# Nanobody substitutions against an ARMC9 CTLH-like domain-containing protein

The target is an ARMC9 CTLH-like domain-containing protein from Mesangiospermae.

Target sequence (possibly a single domain): MVLITTFSKLEVSILRYYIVQAVQFGRKDKLTEFFGIYGNDLLQSGQDWTPWFAIPYLKNPSLDPQFRVYFSREWFDALHLSFRNFLSEIFNGTHILQQKLCLMF

Starting nanobody (VHH), numbered sequentially along the chain: QVQLVESGGGLVQAGDSLRLSCAASGRASSSLFMGWFRQAPGKERERVASIFTLVSVTDYADSVKGRFTISRDNAKRTLYLQMNTLKPEDTAVYYCAARRLGSGPYWGQGTQVTVSS

In silico complex, binder last:
Amino acid sequence: MVLITTFSKLEVSILRYYIVQAVQFGRKDKLTEFFGIYGNDLLQSGQDWTPWFAIPYLKNPSLDPQFRVYFSREWFDALHLSFRNFLSEIFNGTHILQQKLCLMF
Amino acid sequence: QVQLVESGGGLVQAGDSLRLSCAASGRASSSLFMGWFRQAPGKERERVASIFTLVSVTDYADSVKGRFTISRDNAKRTLYLQMNTLKPEDTAVYYCAARRLGSGPYWGQGTQVTVSS
């Protein structure tokens, strides 16, 4: 039960981290691609994804109260730990995937 | 609902190439981890190649490195396995797999690849 709930939240967090990284690296092409591929699934997921579709059109999402937390070091550190714990339980010795999450672009 | 459908298998000669395709639909099409597995008669299913789909990080079994290439066409939601320089020991049923965190894994029906010497 707890692991299943944690993994569902981890998936959402990884997707949101990808969006944030694309914003920070100025990769609007990756944002457009991302929402084109995943948009319908996100809308059906039961998570609140609606504000995230607006991110490509925001001037500075890092200052927007809805998104500011996702640009914080604290949020990233929690995600990084959760992903490492997941990989340790499922895929022993996957440190390279953890580094790739950090260096997506 | 969730579906992975493989195609592209067949009978070929050693040294030939084949490209396998896996059409993903439903929730499987949004999986962060996808891969190809194979199972030869009398052997355990083994991982052949995997991909972390967001940034296209790939990993391969040692036995296929340099010969096989996994890739995904995001627009078509299709996973590929390009198999070059095929050997008789590559003979197996090849399965597409996808993993959503919190659900799955999802498996295709498999496609037979037979490599004759």
């Amino acid at each position: 039960m707890v692991l299943i709930t944690t993994f569902s939240k981890l998936e959402v967090s990884i997707l949101r981290y990808y969006i944030v990284q694309a914003v920070q690296f100025g990769r609007k092409d990756k944002l457009t691609e991302f929402f084109g591929i995943y948009g319908n699934d996100l809308l059906q997921s039961g998570q609140d994804w609606t504000p995230w579709f607006a991110i490509p059109y925001l001037k500075n999402p890092s200052l927007d109260p809805q998104f500011r937390v996702y640009f914080s070091r604290e949020w990233f550190d929690a995600l990084h730990l959760s992903f490492r714990n997941f990989l340790s339980e499922i895929f022993n010795g996957t440190h390279i995937l953890q580094q790739k999450l950090c260096l997506m672009f | 609902q969730v579906q992975l459908v493989e195609s592209g298998g067949g009978l070929v000669q050693a040294g030939d190439s084949l490209r396998l395709s896996c059409a993903a639909s439903g929730r499987a099409s949004s999986s962060l981890f996808m891969g190809w597995f194979r199972q030869a008669p009398g052997k355990e299913r083994e991982r052949v190649a995997s991909i972390f789909t967001l940034v296209s990080v790939t990993d391969y079994a040692d036995s296929v490195k340099g010969r096989f290439t996994i890739s995904r066409d995001n627009a078509k939601r299709t996973l590929y396995l390009q198999m070059n320089t095929l050997k008789p020991e590559d003979t197996a049923v090849y399965y597409c797999a996808a993993r959503r965190l919190g659900s799955g894994p999802y498996w295709g029906q498999g496609t037979q690849v037979t490599v004759s010497s």

All structures and binding effects here are computational predictions, not experimental measurements.

## L54F and L101N

Binder L54 in CDR2 rests against target L15, Y18, F34 and Y38. Binder L101 in CDR3 contacts target F7, L10, E11 and F86, and its backbone hydrogen-bonds to E11. The L54F/L101N candidate is predicted to be a much weaker binder than the parent sequence, here the starting design.

No reliable pose emerges. Phenylalanine may crowd one hydrophobic site, or polar asparagine may suit the other poorly. Neither substitution is kept.

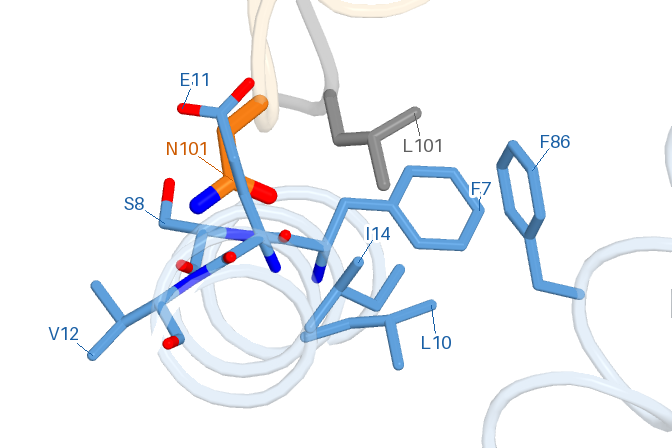
L101N overlaid on the parent pose near target F7, L10, E11 and F86, with the old side chain gray, the new one orange and target residues blue. Dashes in these pictures mark polar contacts in a single prediction; the description keeps to bonds found in a majority of the models.

## L32F and F33Y

In CDR1, binder L32 touches target I14, and binder F33 lies against target F83 and F86. With L32F and F33Y, the complex is expected to be far less stable, so the parent sequence stays.

The candidate cannot be placed with confidence. Both side chains grow and tyrosine adds a hydroxyl, so crowding or burial of a polar group could be responsible.

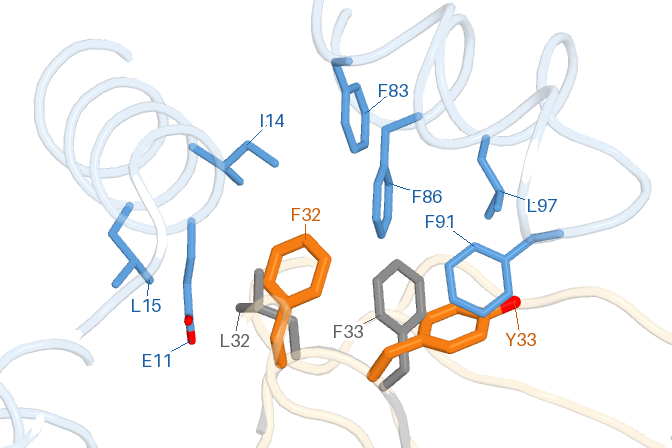
L32F and F33Y with target I14, F83, F86 and F91.

## T53S and G102F

Binder T53 in CDR2 only grazes target Y38, and binder G102 in CDR3 has marginal contact with target I4, F7 and S8. Given T53S and G102F, the candidate is expected to fall short of the parent sequence in binding and is set aside.

Its binding geometry is uncertain. Glycine may permit a loop shape or close approach that phenylalanine cannot, though the loss of threonine's methyl group could also matter.

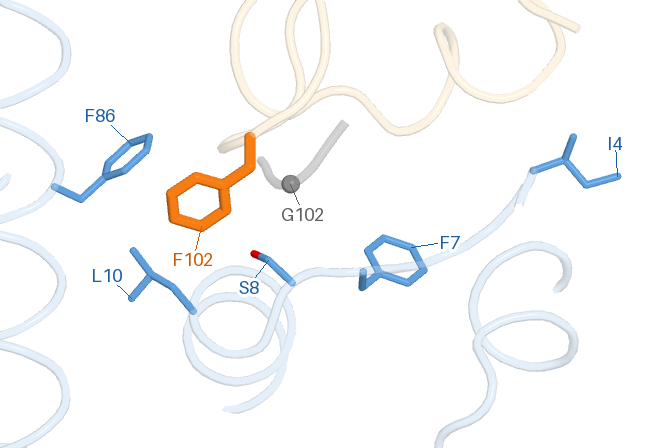
G102F with target I4, F7 and S8.

## R27K and L54K

R27K alters a CDR1 residue that just brushes target D41, while L54K replaces the leucine among target L15, Y18, F34 and Y38. Predicted affinity declines sharply from the parent sequence, which is retained.

There is no dependable model of the new contacts. R27K preserves a peripheral charge, so the likelier cost is bringing a charged lysine into the hydrophobic site around binder position 54.

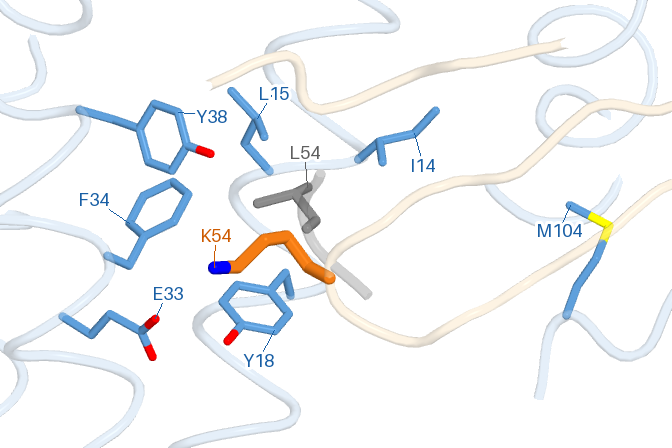
L54K with target L15, Y18, F34 and Y38.

## L32V and F52L

Binder L32 sits against target I14, which binder F52 in CDR2 only skims. Set against the parent sequence, the L32V/F52L candidate is a much weaker binder in the prediction and is dropped.

Its pose is unresolved. Both side chains shrink, which may loosen the hydrophobic fit around target I14.

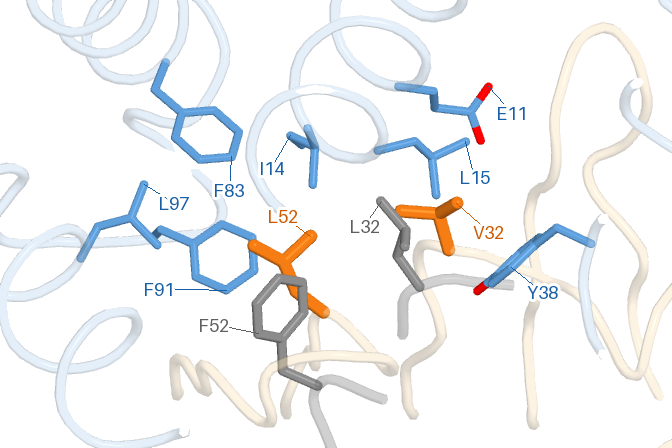
L32V and F52L with target I14, L15 and F83.

## R99W and S103T

Neither R99 nor S103, both in the binder's CDR3, makes a lasting contact with the target. If the binder acquires R99W and S103T, the complex is predicted to be more stable. This candidate becomes the parent sequence.

Binder W99 now lies against target I90, while binder T103 still has no persistent partner. Elsewhere, binder F52 gains target L97 and binder V57 gains target I96. Tryptophan plausibly extends the hydrophobic interface, although its effect is not separated from that of S103T.

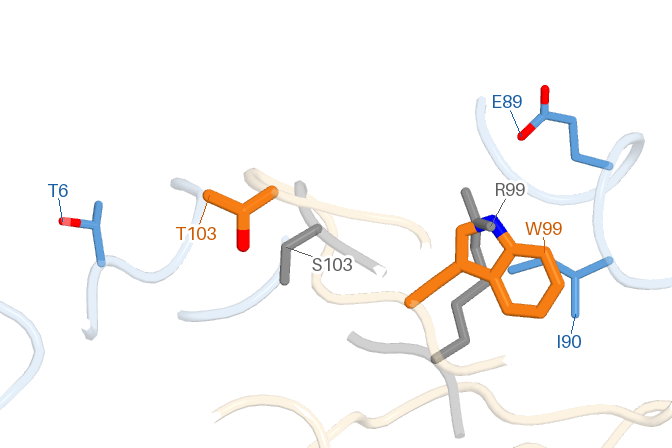
R99W and S103T with target T6, E89 and I90.

## F33I and P105L

In the new parent sequence, binder F33 contacts target F83 and F91, while binder P105 in CDR3 has no consistent target contact. Given F33I and P105L, the candidate is expected to far surpass the parent sequence in binding. Both substitutions are carried forward alongside R99W and S103T.

Binder I33 sits against target F86 and F91, and binder L105 forms no lasting contact. Binder F52 and V57 both gain target L101, giving up target L97 and I96 respectively, and binder S30 trades target Y38 for F7. The smaller isoleucine may let CDR1 and CDR2 settle more snugly, but replacing proline could also help by changing the CDR3 backbone.

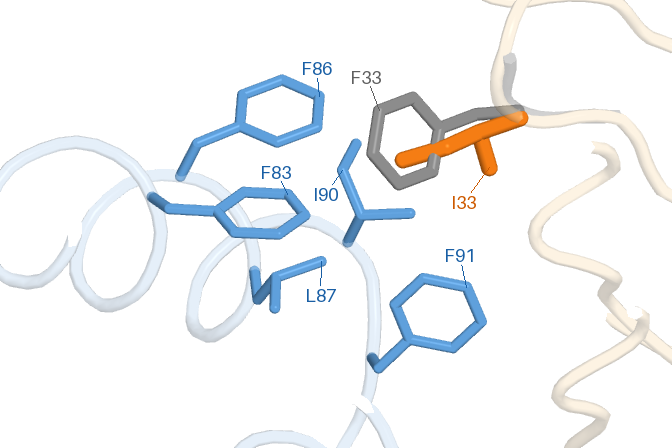
F33I with target F83, F86 and F91.

## L32D and F52L

Binder L32 now contacts target E11, I14 and L15, and binder F52 nestles among target I14, F83, L101 and M104. With L32D and F52L, computed affinity drops far below that of the parent sequence, and the pair is discarded.

No trustworthy pose is available. Aspartate would put a negative charge beside target E11 and two hydrophobic residues, while leucine may not fill the space of the aromatic ring. Both candidates containing F52L also alter binder position 32, so its own cost is unknown.

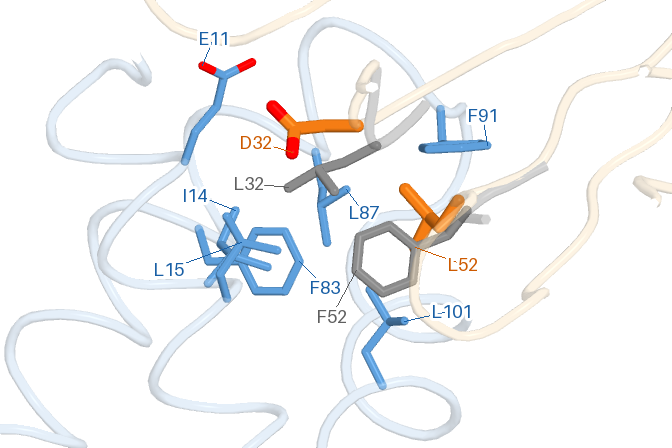
L32D and F52L overlaid on the parent pose, with target E11, I14, L15, F83 and L101.

## L32Y and L54V

Binder L32 meets target E11, I14 and L15, and binder L54 meets target Y18, F34 and Y38. The L32Y/L54V candidate is predicted to bind much more weakly than the parent sequence and is not kept.

The bound arrangement is uncertain. Tyrosine may be too bulky against the target helix, and valine may be too short to reach the aromatic cluster.

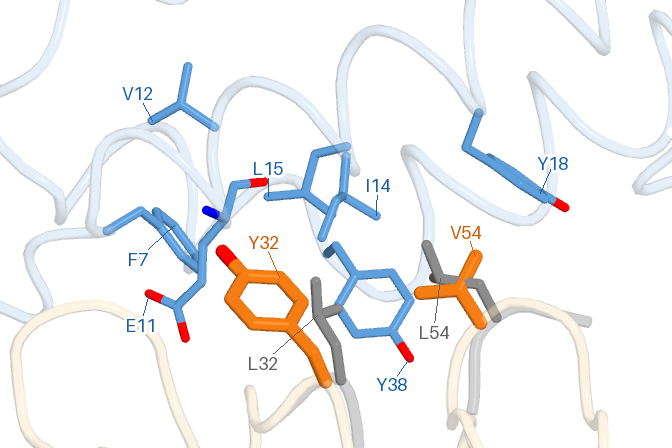
L32Y and L54V overlaid on the parent pose, with target E11, I14, L15, Y18 and Y38.

## D59H and L101T

Binder D59 in CDR2 touches target F91. Binder L101 lies against target L10, E11 and F86, with backbone hydrogen bonds to target S8 and E11. With D59H and L101T, the modelled complex is far less stable, and the parent sequence stands.

Binder H59 still touches target F91. Binder T101 hydrogen-bonds to target S8 and keeps the backbone bond to E11 and the packing with E11 and F86, but loses target L10. Binder R100 gains target F7. Polar contacts may not repay the loss of leucine's hydrophobic reach, though histidine could share the blame.

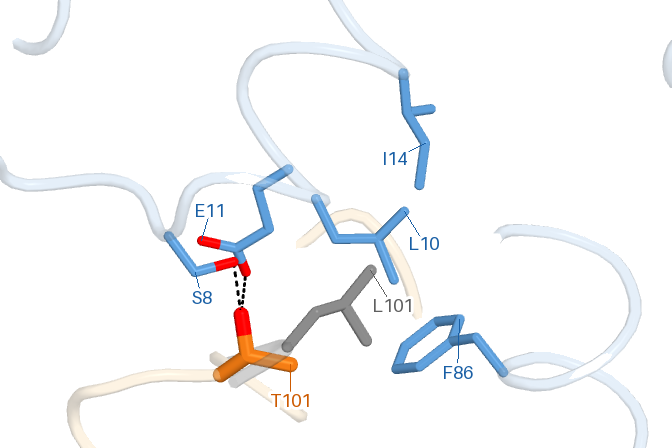
L101T with target S8, L10, E11 and F86.

## L54F and V57Q

In CDR2, binder L54 faces target Y18, F34 and Y38, and binder V57 leans on target L97, K100 and L101. Given L54F and V57Q, binding is expected to fall well short of the parent sequence, so neither is adopted.

The new contacts cannot be assigned reliably. Phenylalanine may again be too large, and glutamine would bring a polar amide to a mostly nonpolar patch.

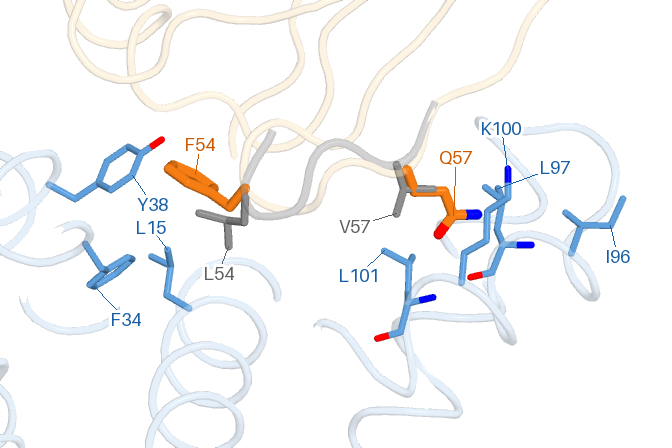
L54F and V57Q overlaid on the parent pose, with target F34, Y38, L97, K100 and L101.

## I51V and V55I

In CDR2, binder I51 makes glancing contact with target F91, and binder V55 touches target Y18 and M104. With I51V and V55I, predicted affinity declines from the parent sequence, which remains in place.

Binder V51 has no stable target contact, while I55 keeps both of valine's partners. Binder L54, W99 and L101 gain target L15, F86 and F83 respectively. However, binder F52 and V57 lose target L101, and framework R72 loses its hydrogen bond to target Y38. These small size changes may shift CDR2 enough that the losses outweigh the gains.

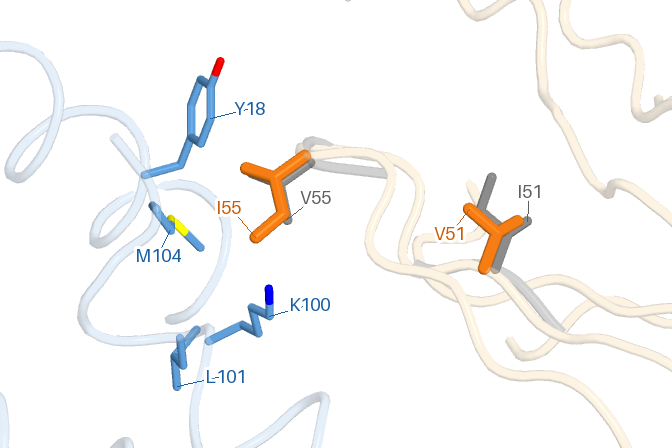
I51V and V55I with target Y18, L101 and M104.

## V57W and G102L

Binder V57 contacts target L97, K100 and L101, while binder G102 scarcely reaches target S8. Compared with the parent sequence, the V57W/G102L candidate is computed to be a much weaker binder and is set aside.

It has no well-defined pose. Both substitutions add considerable bulk where there may be little room. As with G102F, losing glycine could also distort CDR3.

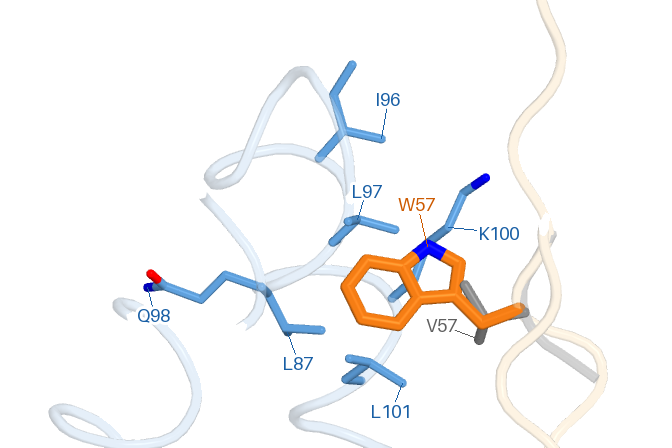
V57W overlaid on the parent pose, with target L97, K100 and L101.

## L32F and L101P

Binder L32 rests on target E11, I14 and L15. Binder L101 contacts target L10, E11 and F86 and bonds through its backbone to target S8 and E11. If the binder acquires L32F and L101P, the complex is predicted to be much less stable. Neither is carried forward.

The binder adopts a different pose, with its F32 against target L15, Y18, F34 and Y38 and its P101 against target F7, L15 and Y38. Proline lacks a backbone NH, so it may undo the CDR3 anchor, while phenylalanine may fit poorly in the original site.

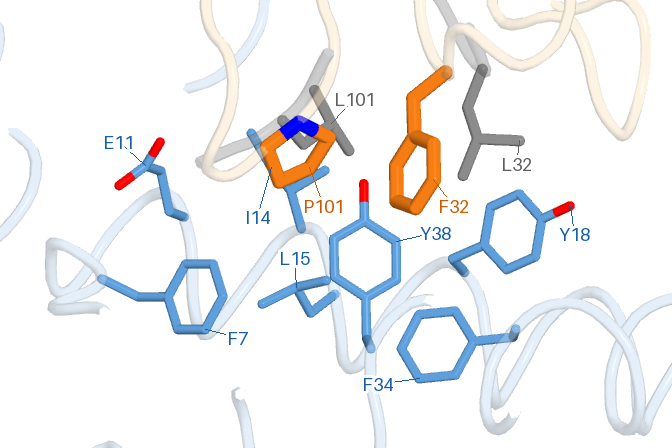
L32F and L101P, with the parent binder overlaid on the new pose, near target F7, L15, Y18, F34 and Y38.

## T58Q and L101N

Binder T58 in CDR2 lightly touches target K100, while binder L101 holds CDR3 against target S8, L10, E11 and F86. Given T58Q and L101N, the candidate is expected to fall far short of the parent sequence in binding and is dropped.

No convincing pose is found. Since T58 is peripheral, losing leucine's hydrophobic fit is the likelier cause, consistent with the other candidates that replace binder L101.

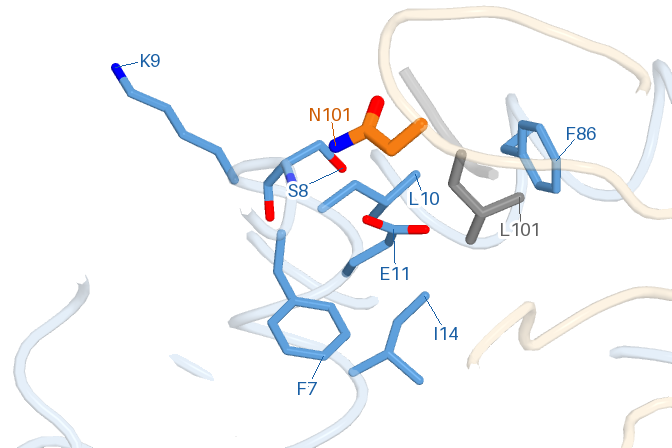
L101N overlaid on the parent pose, with target S8, L10, E11 and F86.

## L32P and T53N

Binder L32 covers target E11, I14 and L15, and binder T53 just brushes target Y38. With L32P and T53N, predicted affinity falls steeply, leaving the parent sequence unchanged.

The candidate's placement is uncertain. Proline may reshape CDR1 while removing leucine's packing, and a contribution from asparagine cannot be excluded.

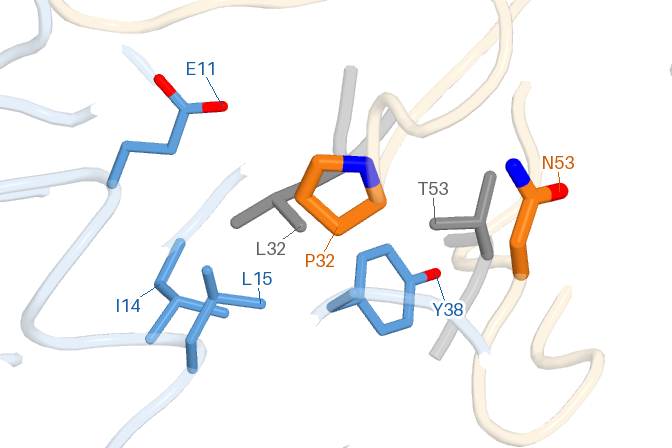
L32P and T53N with target E11, I14, L15 and Y38.

## S30Y and R100M

Binder S30 in CDR1 touches target F7 and hydrogen-bonds to target D41. Binder R100 in CDR3 forms a salt bridge with target E11 and a hydrogen bond to the backbone of target T6. Set against the parent sequence, the S30Y/R100M candidate is predicted to be a far weaker binder and is not kept.

Binder Y30 lies against target F7, Y38 and D41 without the hydrogen bond, and binder M100 hardly reaches target E11. Binder R27 now forms a salt bridge with E11, but binder V57 loses target L101, and framework R72 and R77 lose their contacts with target Y38. The missing polar anchors probably cost more than the new contacts return.

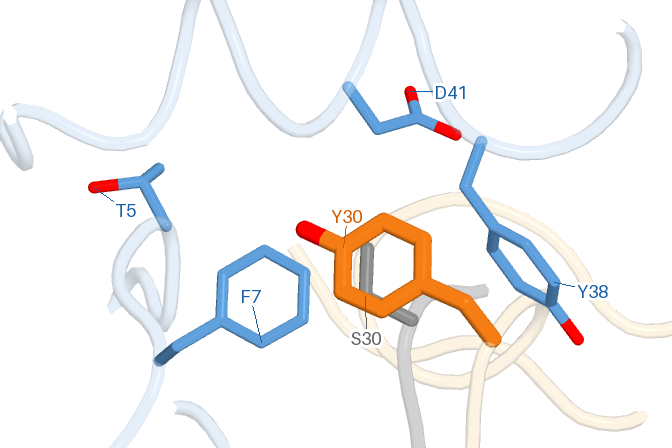
S30Y with target F7, Y38 and D41.

## R99W, S103T, F33I and P105L together

The best design overall carries these four substitutions and is predicted to bind far better than the starting nanobody, with a confidently modelled interface.

Final sequence: QVQLVESGGGLVQAGDSLRLSCAASGRASSSLIMGWFRQAPGKERERVASIFTLVSVTDYADSVKGRFTISRDNAKRTLYLQMNTLKPEDTAVYYCAAWRLGTGLYWGQGTQVTVSS

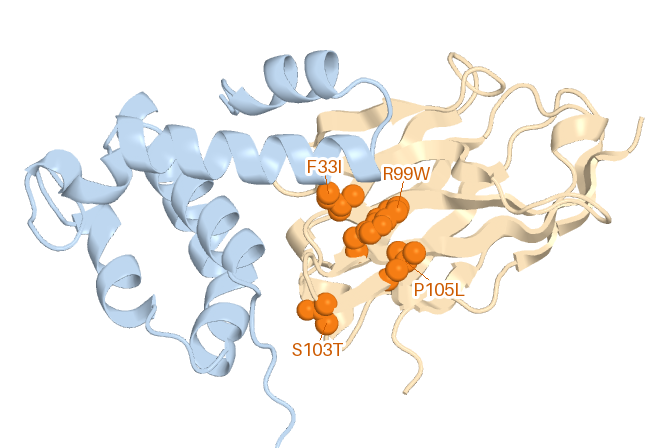
The whole final complex, with the target pale blue, the binder pale orange and side chains that differ from the start as orange spheres.

The predictions favor closely sized hydrophobic side chains against this target's helices. Binder L32 meets target I14 and L15, binder L54 meets target Y18, F34 and Y38, and binder L101 meets target L10 and F86 while its backbone bonds to target S8 and E11. Binder F52, V55 and V57 cover the surface around target L101 and M104. Binder I33 and W99 cover target F86, I90 and F91. Each of these two arrives with a partner substitution, so the evidence supports the pairs.

Polar anchors complete the modelled interface: binder R100 pairs with target E11, binder S30 and framework R77 engage target D41, and framework R72 bonds to target Y38.

Because every candidate changes two residues, advice on single positions is inferred. The predictions favor keeping leucine at binder positions 32, 54 and 101, phenylalanine at 52, valine at 55 and 57, glycine at 102, and the polar anchors. They disfavor charged or polar side chains in the hydrophobic sites, proline at 32 or 101, and enlarging or shortening the leucines that already fit.